The starting design is an antibody Fv modelled against a stress responsive A/B barrel domain protein from Actinomycetes. Every structure and every effect on binding described here is computed, not measured.

Target sequence: MNESQFMHVVAFTLKPGVSREDPRAQAAATITSGHPAAIPEIATWYCGWDITHRPDSADFLLVSTFDTAADCETFQSHPEHQRGKEAWRQIATWMVADILPCGGEHS

Starting design: VH: QVQLVQSGAEVKKPGASVKVSCKAFGYTLTKRELHWVRQAPGQGLEWVGWINPLIGVANYAQKFQGRVTMTRDTSISTAYMELSRLRSDDTAVYYCARDLRAGSGLDIWGQGTMVTVSS VL: DIQMTQSPSSVSASVGDRVTIACRASESTNLPANWYQQRPGKAPQLLIYANSKLQSGVPSRFSGSGSGTDFTLTINSLQPEDFATYYCQQATQNSVTFGGGTKLEIK

Residues are numbered sequentially along each chain. Heavy Arg32 and Arg101 form salt bridges with target Asp67, and Arg101 also reaches target Asp71. Heavy Glu33 and Ala102 hydrogen-bond to the backbone of a target strand, at Trp45 and Ala43 respectively. Heavy Trp50 and Val57 rest against target Tyr46, heavy Leu54 against target Met7 and Pro101, and heavy Thr30 and Lys31 meet target Gln5. Light Pro32 touches target Ala37, while light Gln93 engages target Tyr46 and Cys47.

## Heavy Gly103Phe

The first swap, heavy Gly103Phe in CDR-H3, is predicted to be beneficial. Glycine has no lasting target contact, and the new ring only grazes target Trp45, while light Gln93 loses its contacts. These changes do not explain the gain, although replacing glycine may stiffen the loop. This mutant becomes the parent sequence, against which the next is compared.

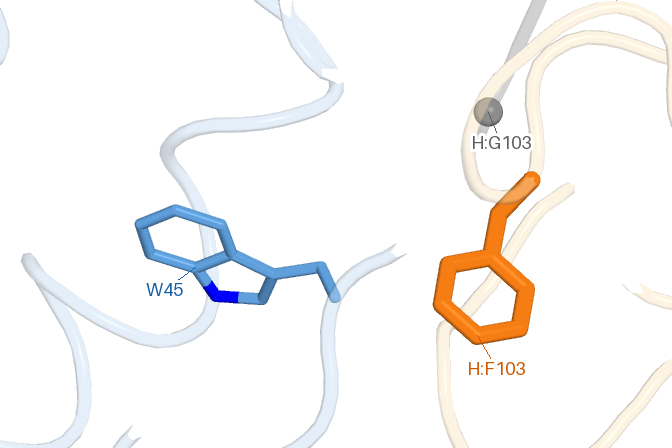
Heavy Gly103Phe beside target Trp45, with the old side chain gray, the new one orange and the target blue. Dashes in these pictures mark polar contacts in a single prediction; the description keeps to bonds found in a majority of the models.

## Heavy Arg101Tyr

Heavy Arg101Tyr is predicted to be strongly deleterious. The CDR-H3 arginine pairs with target Asp67 and hydrogen-bonds to the backbone of target Glu41. With tyrosine, the Fv cannot be placed reliably, plausibly because an uncharged ring cannot supply the salt bridge.

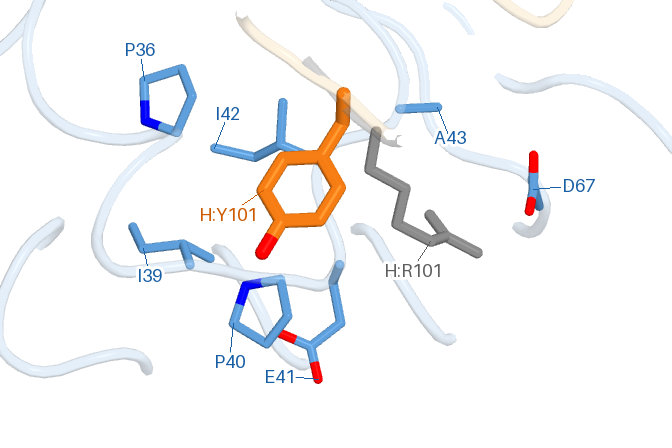
Heavy Arg101Tyr overlaid on the parent's pose, near target Glu41 and Asp67.

## Heavy Thr30Ser, Leu54Phe and Phe103Met

Together, heavy Thr30Ser, Leu54Phe and Phe103Met are predicted to be strongly deleterious. Serine preserves the hydrogen bonds to target Gln5, the CDR-H2 phenylalanine adds target Gln5 and Thr65 to leucine's contacts, and methionine loses the faint touch on target Trp45. Broader contact need not mean a better fit, and no single swap can be blamed.

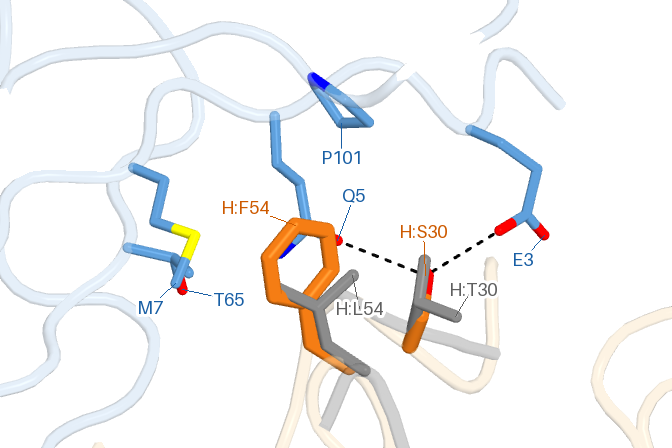
Heavy Leu54Phe and Thr30Ser with target Gln5, Met7, Thr65 and Pro101.

## Heavy Thr28Ser

A beneficial effect is predicted for heavy Thr28Ser in CDR-H1. Neither side chain steadily touches the target, so the contacts leave the benefit of removing this methyl group unexplained. The swap joins the parent sequence.

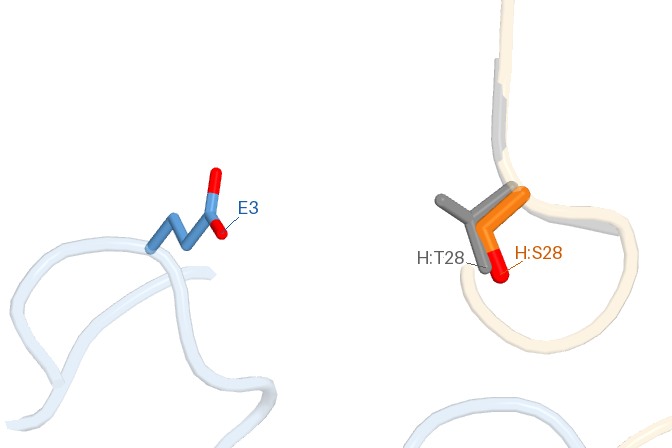
Heavy Thr28Ser with target Glu3.

## Heavy Pro53Lys

In CDR-H2, heavy Pro53Lys is predicted to be highly deleterious. Although proline makes no persistent target contact, the mutant has no dependable docking arrangement. A long, charged side chain may be hard to accommodate here.

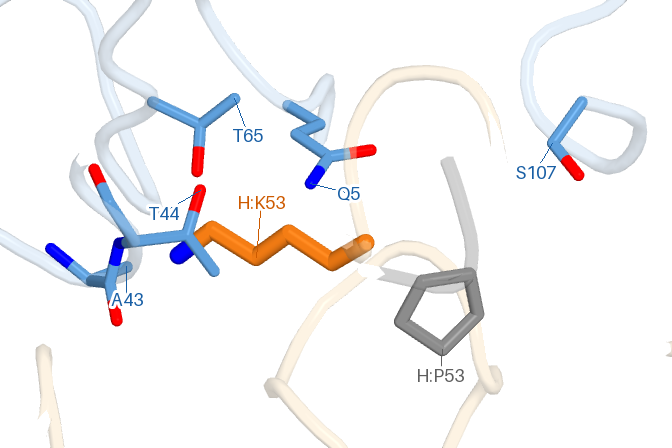
Heavy Pro53Lys overlaid on the parent's pose, near target Gln5, Thr44 and Thr65.

## Heavy Thr30Asp

The heavy Thr30Asp swap is predicted to be strongly deleterious. The backbone hydrogen bond from this CDR-H1 position to target Gln5 survives, but the side-chain bond disappears. Serine kept that bond, suggesting a role for the hydroxyl, which can donate a hydrogen bond where a carboxylate cannot.

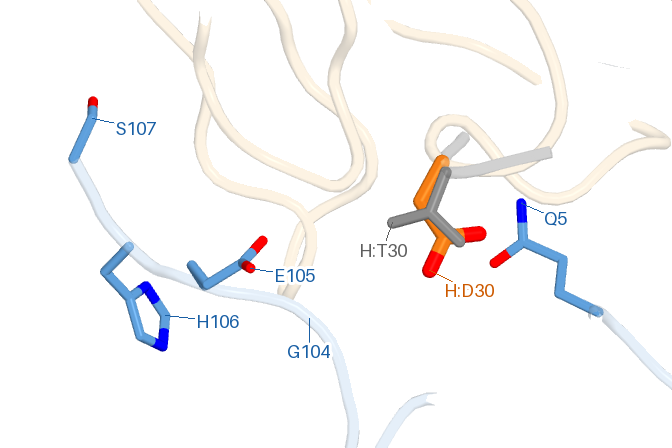
Heavy Thr30Asp with target Gln5 and Gly104 through Ser107.

## Heavy Glu33Asp and Pro53Leu, light Asn30Asp

Combining heavy Glu33Asp, heavy Pro53Leu and light Asn30Asp is predicted to be neutral. Heavy Asp33 still meets target Thr44 but loses the hydrogen bond to target Trp45, and heavy Lys31 loosens from target Gln5. The other swapped positions make no steady contact before or after. In this combination at least, heavy Pro53 appears replaceable. The parent sequence is unchanged.

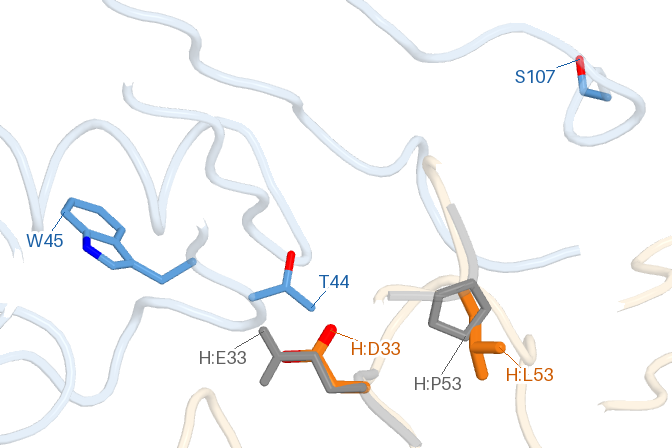
Heavy Glu33Asp and Pro53Leu with target Thr44, Trp45 and Ser107.

## Heavy Arg32Ser

For heavy Arg32Ser, the prediction is strongly deleterious. Short, uncharged serine cannot reproduce the salt bridge from CDR-H1 to target Asp67, and the modelled complex becomes uncertain. This acidic loop residue appears to anchor the Fv.

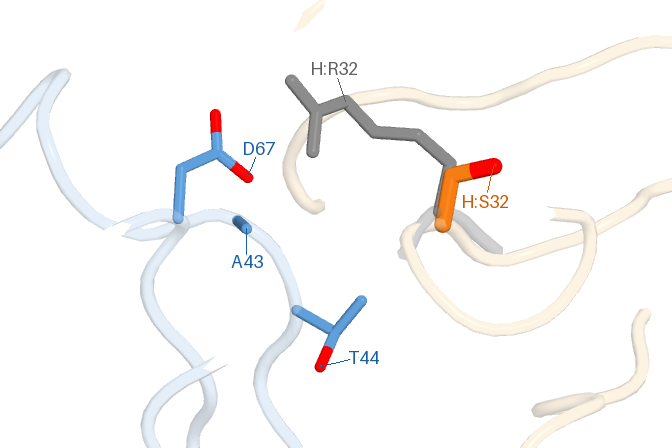
Heavy Arg32Ser overlaid on the parent's pose, near target Ala43, Thr44 and Asp67.

## Heavy Glu33Ile

Heavy Glu33Ile is predicted to be neutral and is not kept. Isoleucine still lies against target Thr44 but cannot hydrogen-bond to the backbone of target Trp45. Either that bond contributes little or nonpolar packing compensates.

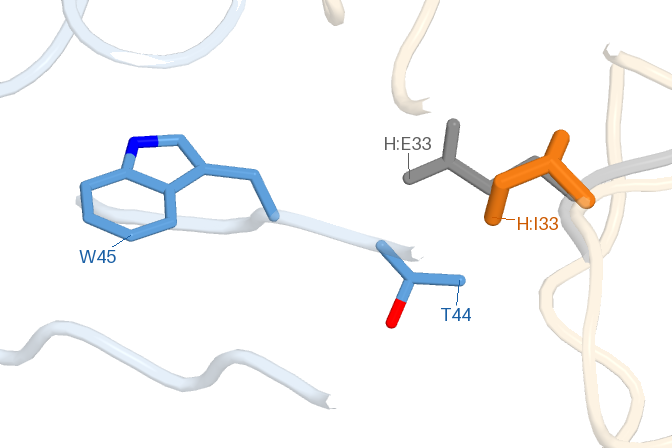
Heavy Glu33Ile with target Thr44 and Trp45.

## Light Gln55His

Light Gln55His, in CDR-L2, is predicted to be beneficial. Neither residue holds a contact with the target, and heavy Lys31 ceases to sit closely against target Gln5, so the interface offers no clear reason. Histidine is carried forward.

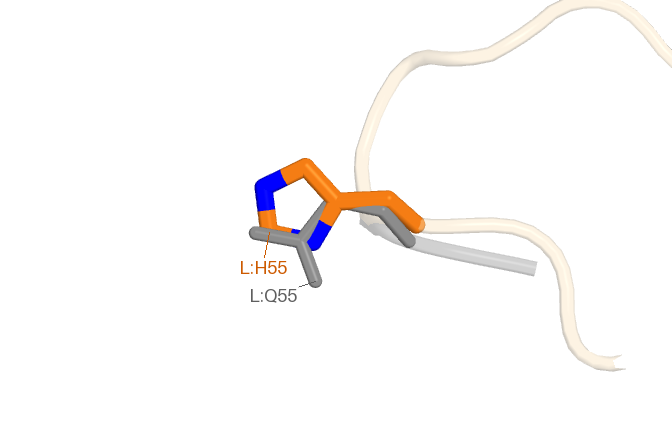
Light Gln55His, with no target residue close enough to draw.

## Heavy Ile55Val

Heavy Ile55Val has a strongly deleterious predicted effect. The CDR-H2 isoleucine brushes target Met7 and Val63, whereas valine reaches only Met7. Light Asn30 gains contacts with target Thr30, Ser33 and Gly34, hinting at a shifted Fv. Covering the nonpolar patch may matter, though such faint contacts hardly explain so large a loss.

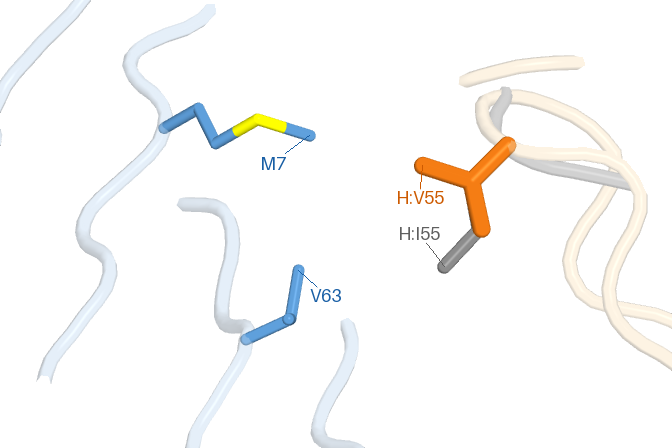
Heavy Ile55Val with target Met7 and Val63.

## Heavy Val57Ile

The prediction for heavy Val57Ile is neutral. Both branched side chains lean from CDR-H2 onto target Tyr46, and the extra carbon seems to add nothing. Valine stays.

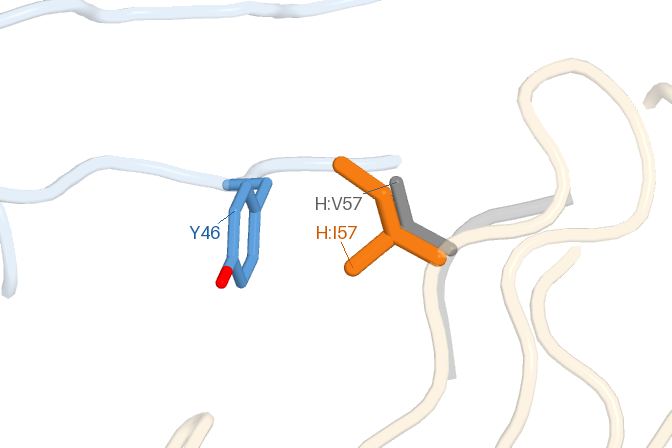
Heavy Val57Ile with target Tyr46.

## Heavy Lys31Tyr

In CDR-H1, heavy Lys31Tyr is predicted to be highly deleterious. Lysine skims several target residues, including acidic Glu3 and Asp67. Tyrosine settles against target Gln5 and hydrogen-bonds to its backbone, while light Gln93 loses its packing with target Tyr46. A loosely held positive charge may be worth more than the closer contact.

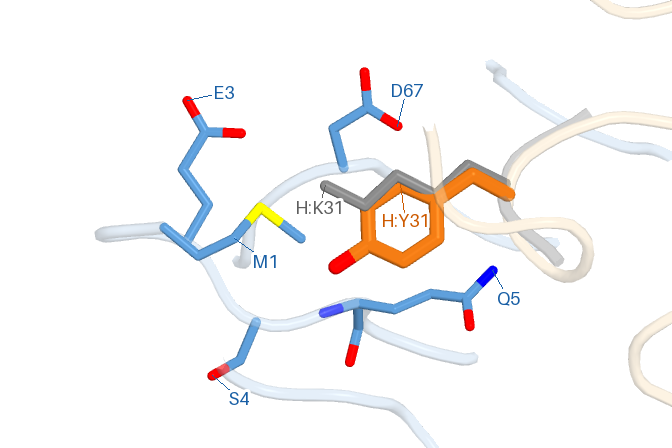
Heavy Lys31Tyr with target Glu3, Gln5 and Asp67.

## Heavy Glu33Asp

Made alone, heavy Glu33Asp is predicted to be deleterious. Contact with target Thr44 persists, but the bond to target Trp45 goes, as does the packing of light Gln93 with target Tyr46. Isoleucine lost the same bond without penalty, so the cost may come from a charge left without its partner. The earlier, neutral mutant containing this swap had other changes and a different parent sequence.

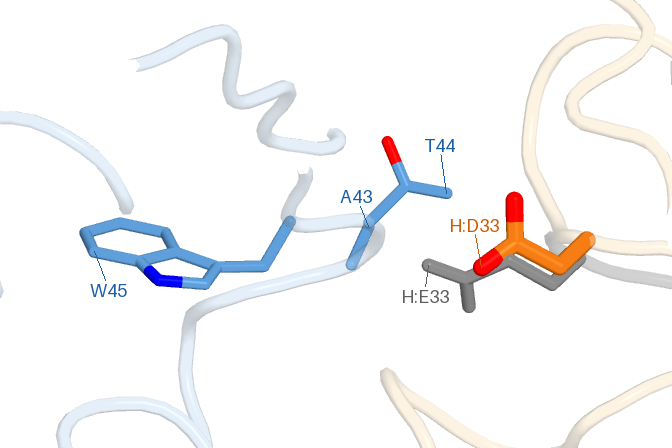
Heavy Glu33Asp with target Ala43, Thr44 and Trp45.

## Heavy Glu33Asn and Asn59Gln, light Leu31Phe

Heavy Glu33Asn, heavy Asn59Gln and light Leu31Phe are jointly predicted to be beneficial. Heavy Asn33 keeps target Thr44 and gives up the bond to target Trp45, but leaves no unpaired charge. Heavy Gln59 grazes target Tyr46, as asparagine did. In CDR-L1, where leucine had no stable contact, phenylalanine covers target Gly34 and Ala37, small helical residues that leave room for a ring. The individual contributions cannot be separated, and all three swaps enter the parent sequence.

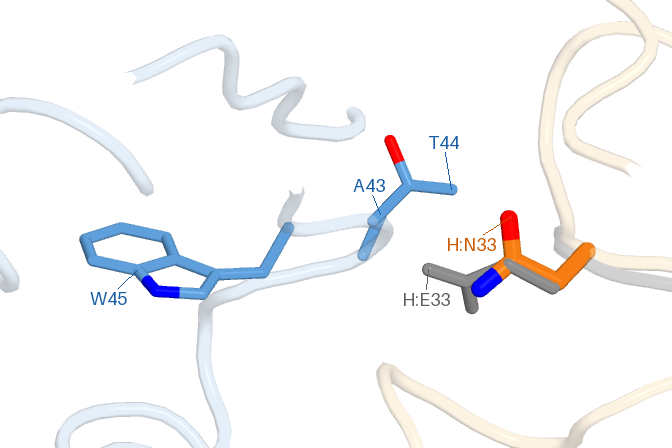
Heavy Glu33Asn with target Ala43, Thr44 and Trp45.

## Heavy Arg101Phe

A deleterious effect is predicted for heavy Arg101Phe. The ring rests on target Pro40 but forfeits the salt bridge to target Asp67 and hydrogen bonds to the target backbone at Pro40 and Glu41. New contacts, from heavy Ala102 to target Ile42 and heavy Phe103 to target Trp45, do not make up the difference. As with tyrosine, aromatic bulk seems a poor substitute for arginine's charge and hydrogen bonding.

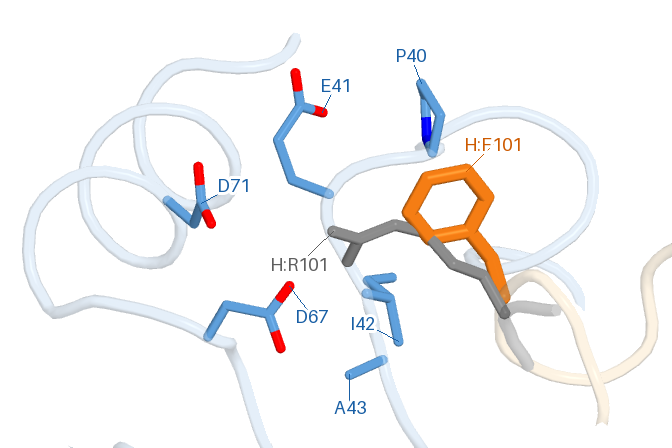
Heavy Arg101Phe with target Pro40, Glu41, Ile42 and Asp67.

## Light Phe31Tyr

Light Phe31Tyr is predicted to be neutral. Tyrosine retains target Gly34 and Ala37, adds target Pro36 and hydrogen-bonds to the backbone of target Ser33. The new bond may merely repay the cost of stripping water from the hydroxyl. Phenylalanine remains.

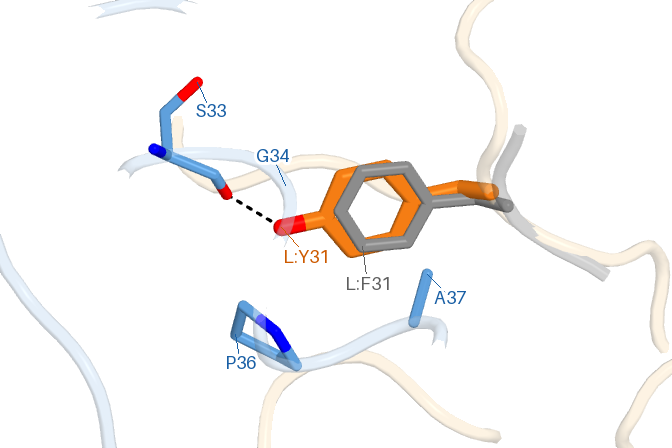
Light Phe31Tyr with target Ser33, Gly34, Pro36 and Ala37.

## The resulting design

The best design carries heavy Thr28Ser, Glu33Asn, Asn59Gln and Gly103Phe with light Leu31Phe and Gln55His. Together these swaps are predicted to be strongly beneficial relative to the start, and the interface is modelled with confidence.

Final design: VH: QVQLVQSGAEVKKPGASVKVSCKAFGYSLTKRNLHWVRQAPGQGLEWVGWINPLIGVAQYAQKFQGRVTMTRDTSISTAYMELSRLRSDDTAVYYCARDLRAFSGLDIWGQGTMVTVSS VL: DIQMTQSPSSVSASVGDRVTIACRASESTNFPANWYQQRPGKAPQLLIYANSKLHSGVPSRFSGSGSGTDFTLTINSLQPEDFATYYCQQATQNSVTFGGGTKLEIK

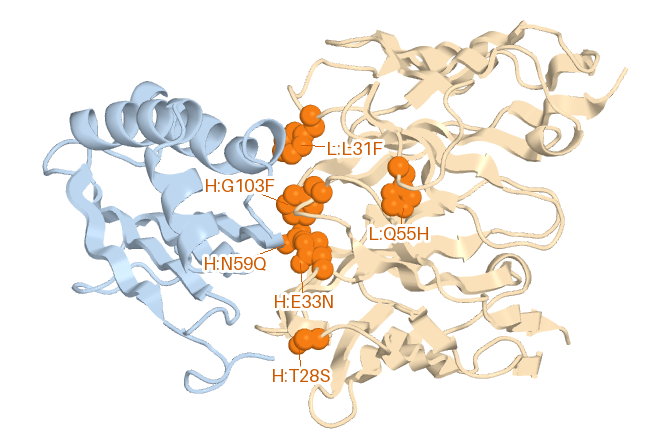
The final complex, with the target pale blue, the binder pale orange and side chains that differ from the start as orange spheres.

Against this target, the predictions favor arginines at heavy 32 and 101 to engage target Asp67, lysine nearby at heavy 31, and a hydroxyl at heavy 30 for target Gln5. Nonpolar contacts surround this polar core: heavy Trp50 and Val57 on target Tyr46, heavy Leu54 and Ile55 near target Met7, and heavy Ala102 and Phe103 on target Pro36. Heavy Ala102 and light Gln93 also bond to the target backbone. Either phenylalanine or tyrosine suits light 31, over the target helix, and heavy 33 accepts glutamate, isoleucine or, in combination, asparagine. Heavy Ser28 and light His55 are favored without steady contact.

The predictions disfavor aromatic rings at heavy 31 or 101, serine at heavy 32, aspartate at heavy 30 or 33, lysine at heavy 53, and shortening heavy Ile55 to valine.